Designing a nanobody against bacterial arsenate reductase

Target, arsenate reductase: MVTVYEKRTCTTCRQLSALLAERGVDAERVEYHVEGLREDELRELLRKAGLRPSQALRMREDGAGELAAAGDEEAIVAAMVARPELLQRPIVVNGDRAVLARPVERVLEIL

Starting nanobody, numbered sequentially along its chain: QVQLQESGGGLVQAGGSLRLSCAASGNPLLFYYMGWYRQAPGKEREFVAAIYDDGSTIYADSVKGRFTISRDNAKNTVYLQMNSLKPEDTAVYYCASLNEDYWGQGTQVTVSS

Here is the predicted structure of the unmutated complex.
Amino acid sequence: MVTVYEKRTCTTCRQLSALLAERGVDAERVEYHVEGLREDELRELLRKAGLRPSQALRMREDGAGELAAAGDEEAIVAAMVARPELLQRPIVVNGDRAVLARPVERVLEIL
Amino acid sequence: QVQLQESGGGLVQAGGSLRLSCAASGNPLLFYYMGWYRQAPGKEREFVAAIYDDGSTIYADSVKGRFTISRDNAKNTVYLQMNSLKPEDTAVYYCASLNEDYWGQGTQVTVSS
Repeated sequence: MVTVYEKRTCTTCRQLSALLAERGVDAERVEYHVEGLREDELRELLRKAGLRPSQALRMREDGAGELAAAGDEEAIVAAMVARPELLQRPIVVNGDRAVLARPVERVLEIL
Repeated sequence: QVQLQESGGGLVQAGGSLRLSCAASGNPLLFYYMGWYRQAPGKEREFVAAIYDDGSTIYADSVKGRFTISRDNAKNTVYLQMNSLKPEDTAVYYCASLNEDYWGQGTQVTVSS
């Protein structure tokens, strides 16, 4: 069983759901934009994925460009905790491994 | 202001080769993860290959061993070398920034038997 950090209206998240179902992989789904993210949870997620906060920043969100330009990774973490929509999705966790599943086929690296 | 411009498509006989290029412009953080997709008539767009800023790659099973993705970070350009082409590779090929779902306009590849 894997854990998927997602937004259900996101096209990439729906494509990932289809891939996991096709492969018979059970998933626990976390709608982090509703449930929120604690800072320690976010840091662990990024560590497992091998991502700096700036690499996981959803650049389409208001204010994300300014955050990226400032070059302050700690400020990005704080912003994501305050506004979870700033975190790009879907992120899949399997034990101590994680990926940002873009493309969704990247999930195959950690199954 | 993100722009992705594909080039290198064309008509080629089965067994032949083509090299696609994708020139990207805009904020470099938008190009951490780049890829190629293709869409044949009447089919959904499908994943072909992807490359990360550290040079690591992933390929669809249907092209593994025949296609090679690479990048030139100095030119902000991604390449797709397509060898041993088959008629089923006929499609419009799209370059993409996978971080933010930016897409190029596509380049047609037609493989005749």

All structures and binding outcomes here are computed predictions, not measurements.

1. Is predicted binding better after the nanobody replacement Ile58→Gln, or not? Result: Not. It's worse. In the parent, the best design so far, Ile58 of CDR2 rests against target Glu105. With glutamine, no reliable binding position emerges, suggesting that this spot prefers a nonpolar side chain despite its charged neighbor.

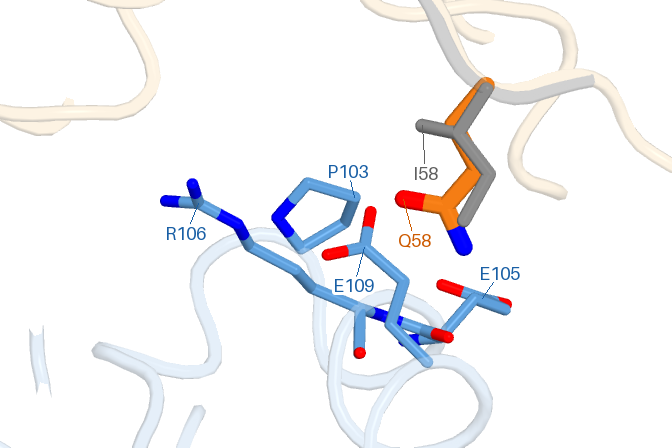
Ile58→Gln overlaid on the parent's pose, with the old side chain gray, the new one orange, and target Pro103, Glu105, Arg106 and Glu109 blue. Here and below, any dashes link polar atoms that lie close in one sampled model; the text goes by what most predictions agree on, which may be fewer bonds.

2. Is Tyr33→Glu bad news for binding? Result: Yes, predicted binding suffers. Tyr33 in CDR1 only grazes target Arg102 and Arg106. An acid might seem a good partner for them, but the modeled complex becomes uncertain, and such faint contacts don't explain why.

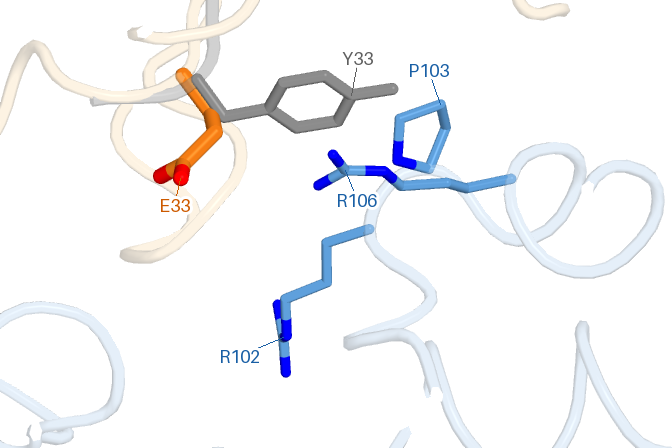
Tyr33→Glu beside target Arg102, Pro103 and Arg106.

3. Tighter or looser binding after Leu29→Ser? Result: Looser, by prediction. Leu29 in CDR1 lies against target Ala68. The serine design cannot be placed with confidence, perhaps because a small polar group cannot supply that hydrophobic contact.

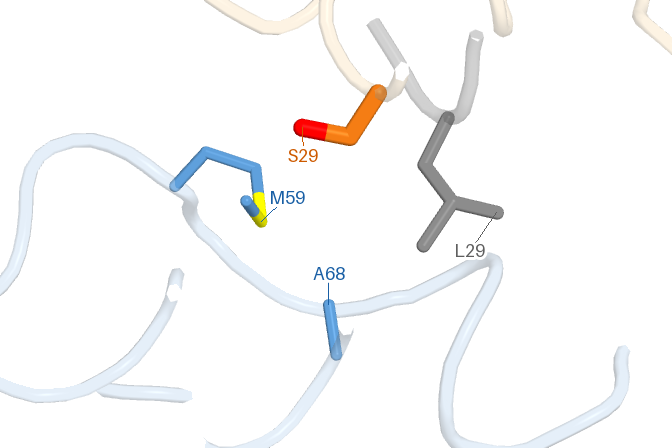
Leu29→Ser near target Met59 and Ala68.

4. Does Tyr32→Gln raise predicted binding? Result: It doesn't; it lowers it. Tyr32 in CDR1 leans on target Gln55. Glutamine leaves the binding position in doubt, possibly because a flexible amide is a poor substitute for a broad ring.

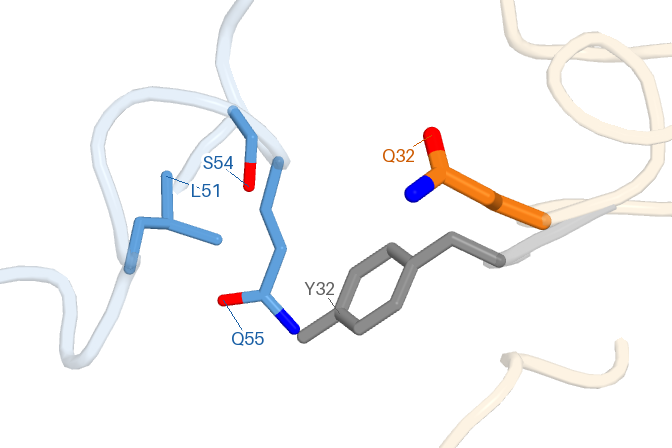
Tyr32→Gln with target Leu51, Ser54 and Gln55.

5. Does Tyr52→Phe compromise binding relative to the parent? Result: No, it's a large predicted improvement. Tyr52 in CDR2 contacts target Arg106, while phenylalanine also reaches target Pro103. Removing the hydroxyl probably lets the ring settle against the nonpolar proline. Binder Ile58 now meets Pro103 too, and binder Asp101 gains a hydrogen bond to target Thr12, although binder Leu98 loses its backbone bond to target Arg102. This design becomes the parent.

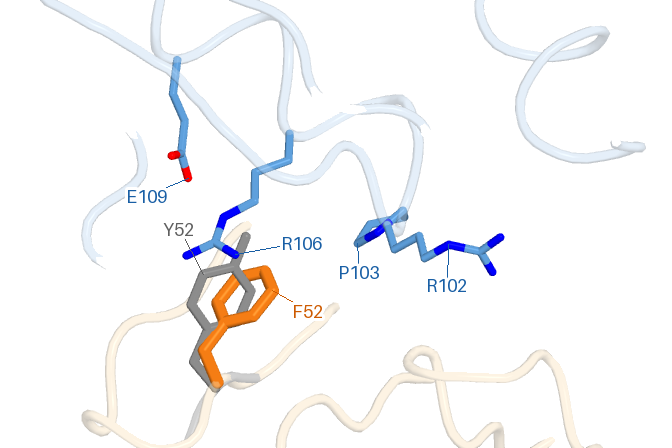
Tyr52→Phe among target Arg102, Pro103, Arg106 and Glu109.

6. Is predicted binding better after Phe52→Gln, or not? Result: Not. It's far worse. The ring that covers target Pro103 and Arg106 is gone, and no dependable pose remains. This supports the idea that the patch favors a nonpolar face.

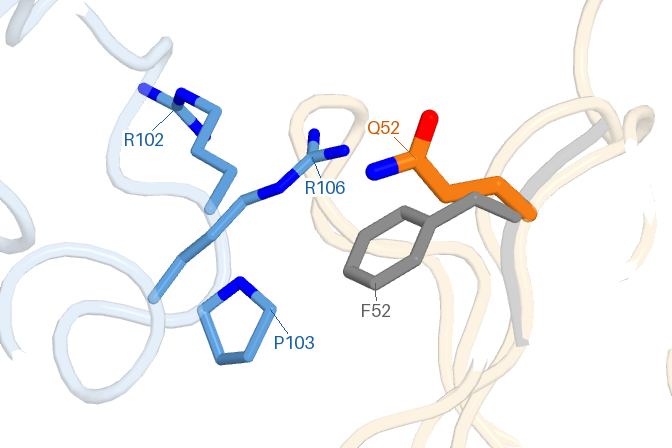
Phe52→Gln overlaid on the parent's pose, with target Arg102, Pro103 and Arg106.

7. Is Tyr32→His + Phe52→Tyr + Ile58→Asn + Asn99→Arg bad news for binding? Result: Yes, predicted binding suffers badly. In the parent, Tyr32 meets target Gln55, Phe52 and Ile58 share the patch around target Pro103 and Arg106, and the Asn99 backbone in CDR3 bonds to target Gln88. The new design has no trustworthy placement. Added polarity at 52 and 58 is a plausible cause, but the four effects cannot be separated.

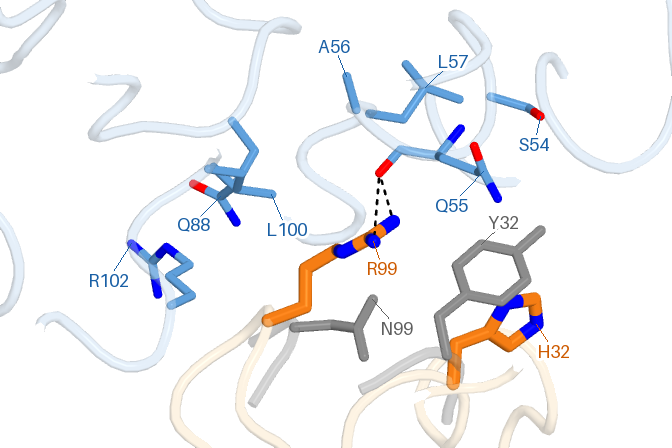
Asn99→Arg and Tyr32→His with target Gln55, Gln88, Leu100 and Arg102.

8. Tighter or looser binding after Leu98→Val? Result: Looser, as modeled. Leu98 in CDR3 presses on target Arg102 and Pro103, which the shorter valine scarcely reaches. The nanobody shifts, separating its Leu29 from target Ala68, its Phe52 from target Pro103, and loosening its Glu100 from target Met59. Reach appears to matter here.

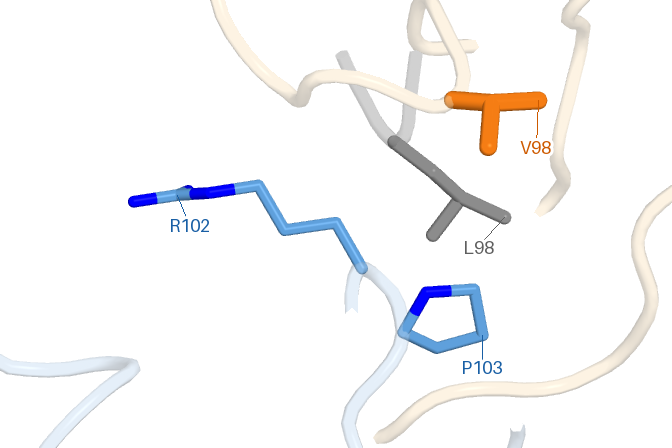
Leu98→Val beside target Arg102 and Pro103.

9. Does Ile58→Leu raise predicted binding? Result: It does. Isoleucine touches target Pro103, Glu105, Arg106 and Glu109, whereas leucine keeps only Glu105 and Arg106. Elsewhere, the backbone of binder Asp101 gains a hydrogen bond to target Arg60. The different branching may let the whole interface sit better. This design becomes the parent.

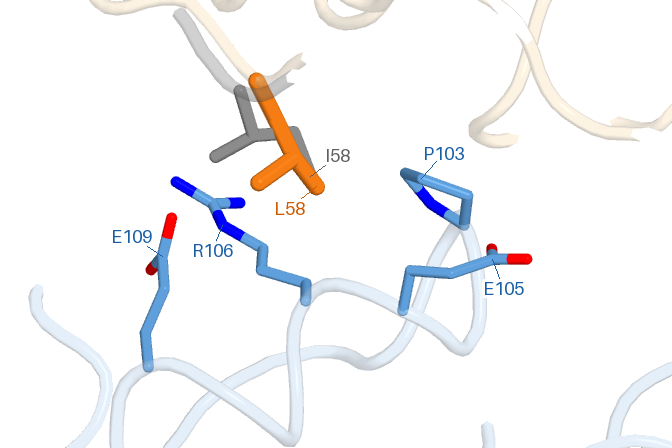
Ile58→Leu with target Pro103, Glu105, Arg106 and Glu109.

10. Does Leu98→Phe compromise predicted binding relative to the parent? Result: No, it roughly matches it. Leucine here contacts target Pro103, and the ring adds target Arg102. Binder Tyr32 gains a hydrogen bond to target Arg52, binder Asn99 a backbone bond to Arg102, and binder Glu100 a salt bridge to target Arg60, while binder Asp101 loses its backbone bond to Arg60. The extra contacts bring no clear benefit, so the parent stays.

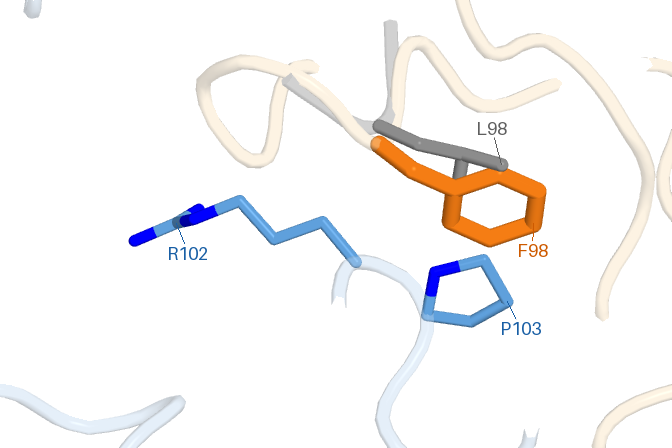
Leu98→Phe beside target Arg102 and Pro103.

11. Is predicted binding better after Asp53→Leu, or not? Result: Not. It's worse. Asp53 in CDR2 hydrogen-bonds to target Gln55, which leucine merely brushes. Binder Tyr33 also loses its bond to target Arg106. These polar losses seem to outweigh the packing and backbone bond that binder Leu98 regains with target Arg102.

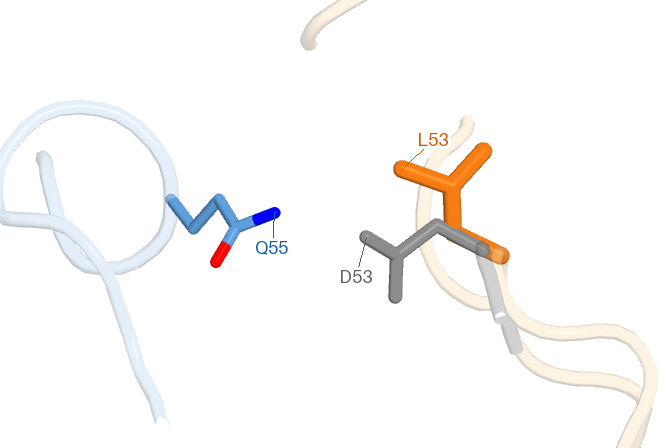
Asp53→Leu next to target Gln55.

12. Is Leu30→Ser bad news for binding? Result: No, the prediction is about neutral. Leu30 in CDR1 rests on target Met59, and serine gives up most of that contact, so it apparently contributes little.

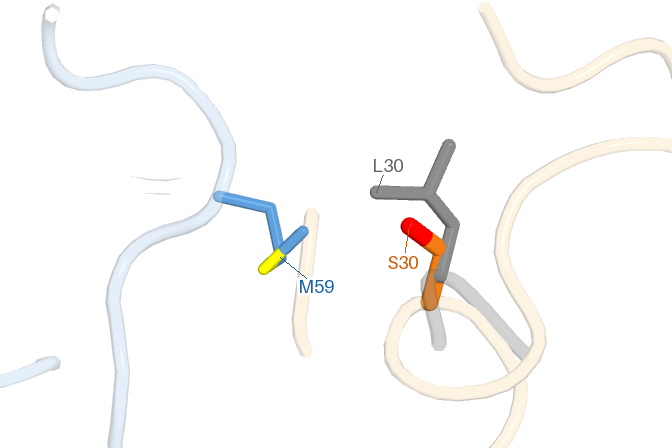
Leu30→Ser next to target Met59.

13. Tighter or looser binding after Leu29→Phe + Tyr33→Gly + Phe52→Asn + Asn99→Gly? Result: Far looser, by prediction. Binder position 29 trades packing on target Met59 and Ala68 for a backbone bond to target Arg52, and Gly33 abandons target Leu100 and Arg106. Asn52 bonds to target Glu109 instead of covering Pro103 and Arg106, while position 99 moves its backbone bond from target Gln88 to Arg102. The nanobody shifts, its Leu30 and Tyr32 find new partners, and its Ala50 and Leu98 leave Pro103. Uncovering that proline is probably costly, though no single replacement can be blamed.

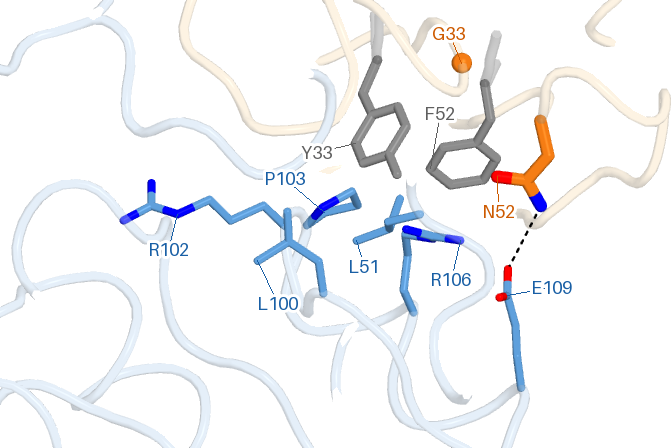
Phe52→Asn and Tyr33→Gly with target Leu100, Pro103, Arg106 and Glu109.

14. Does Leu58→Lys raise predicted binding? Result: It doesn't; it lowers it sharply. Leu58 lies against target Glu105 and Arg106. Lysine could in principle pair with the glutamate, yet no convincing pose results. As with glutamine, the likely lesson is that this position needs nonpolar contact with the carbon stems of those charged residues.

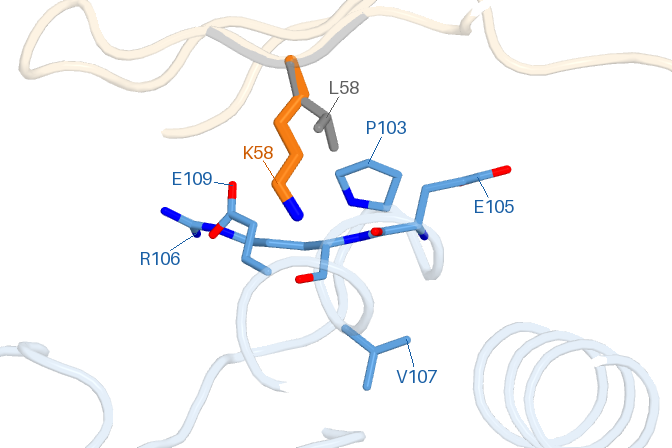
Leu58→Lys overlaid on the parent's pose, with target Pro103, Glu105, Arg106 and Glu109.

15. Does Asn99→Phe compromise predicted binding relative to the parent? Result: Yes, it does. Phenylalanine keeps the backbone bond to target Gln88, adds another to target Arg102, and lies against target Gln55, Gln88 and Leu100. Binder Glu100 gains a salt bridge to target Arg60, while binder Leu29 leaves target Ala68. These changes, mostly gains, don't explain the decline.

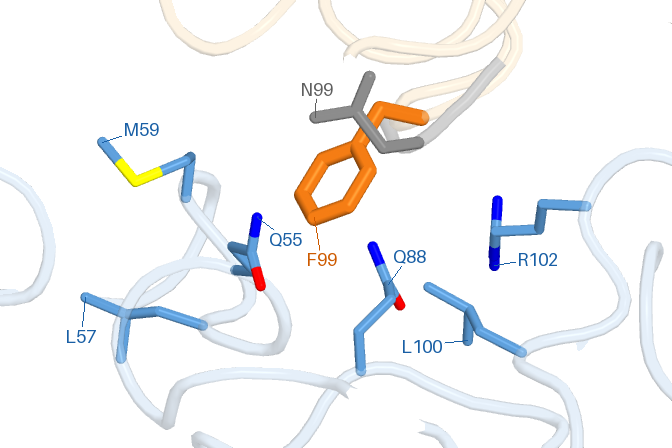
Asn99→Phe among target Gln55, Gln88, Leu100 and Arg102.

16. Is predicted binding better after Tyr33→Asp + Asp53→Leu + Leu98→Phe + Asn99→Leu, or not? Result: Better, yes. Phe98 spans target Pro103 and Arg102. Leu99 keeps the backbone bond to target Gln88, packs against that residue, and adds a backbone bond to Arg102. Binder Glu100 gains packing and a salt bridge with target Arg60. In exchange, position 33 loses contact with target Leu100 and its bond to Arg106, and position 53 loses its bond to target Gln55. Binder Leu29, Leu30 and Tyr32 release target Ala68, Met59 and Gln55, respectively. The grip seems to move toward CDR3. Since Asp53→Leu alone is worse and Leu98→Phe alone is neutral, the benefit may come from the other replacements or from the combination. All four are kept.

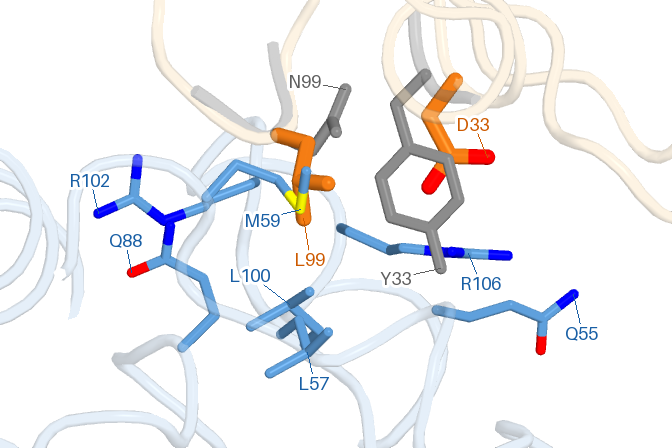
Asn99→Leu and Tyr33→Asp with target Gln88, Leu100, Arg102 and Arg106.

Design 16 is the best overall and is predicted to bind far better than the start, with a confidently modeled interface. It carries Tyr33→Asp + Tyr52→Phe + Asp53→Leu + Ile58→Leu + Leu98→Phe + Asn99→Leu.

Final nanobody: QVQLQESGGGLVQAGGSLRLSCAASGNPLLFYDMGWYRQAPGKEREFVAAIFLDGSTLYADSVKGRFTISRDNAKNTVYLQMNSLKPEDTAVYYCASFLEDYWGQGTQVTVSS

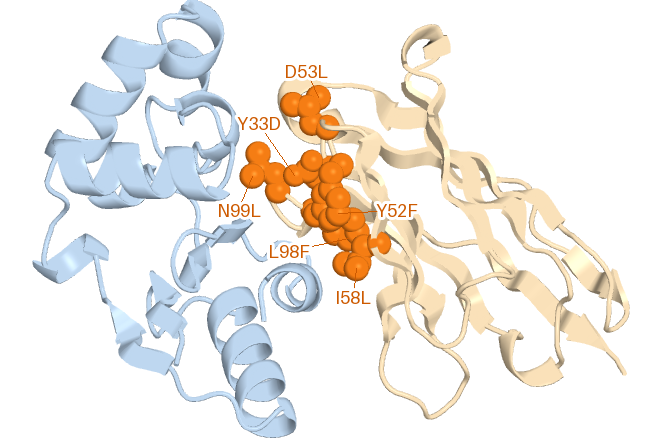
The whole final complex, with the target pale blue, the binder pale orange, and side chains that differ from the start as orange spheres.

The predictions favor nonpolar cover over target Pro103, Glu105 and Arg106, supplied by binder Phe52 and Leu58 alongside framework Phe47. In CDR3, they favor leucine or phenylalanine at 98, long enough to reach target Arg102 and Pro103, and backbone bonding from 99 to target Gln88, with leucine succeeding there in combination. Binder Glu100 and Asp101 pair with target Arg60 and Arg102, though neither acid is tested by replacement. The predictions disfavor polar side chains at binder positions 52 and 58, even tyrosine's hydroxyl at 52, as well as valine at 98 and phenylalanine at 99. Position 30 tolerates serine, whereas the single replacements tried at 29, 32, 33 and 53 all weaken predicted binding, even though 33 and 53 can change as part of a group.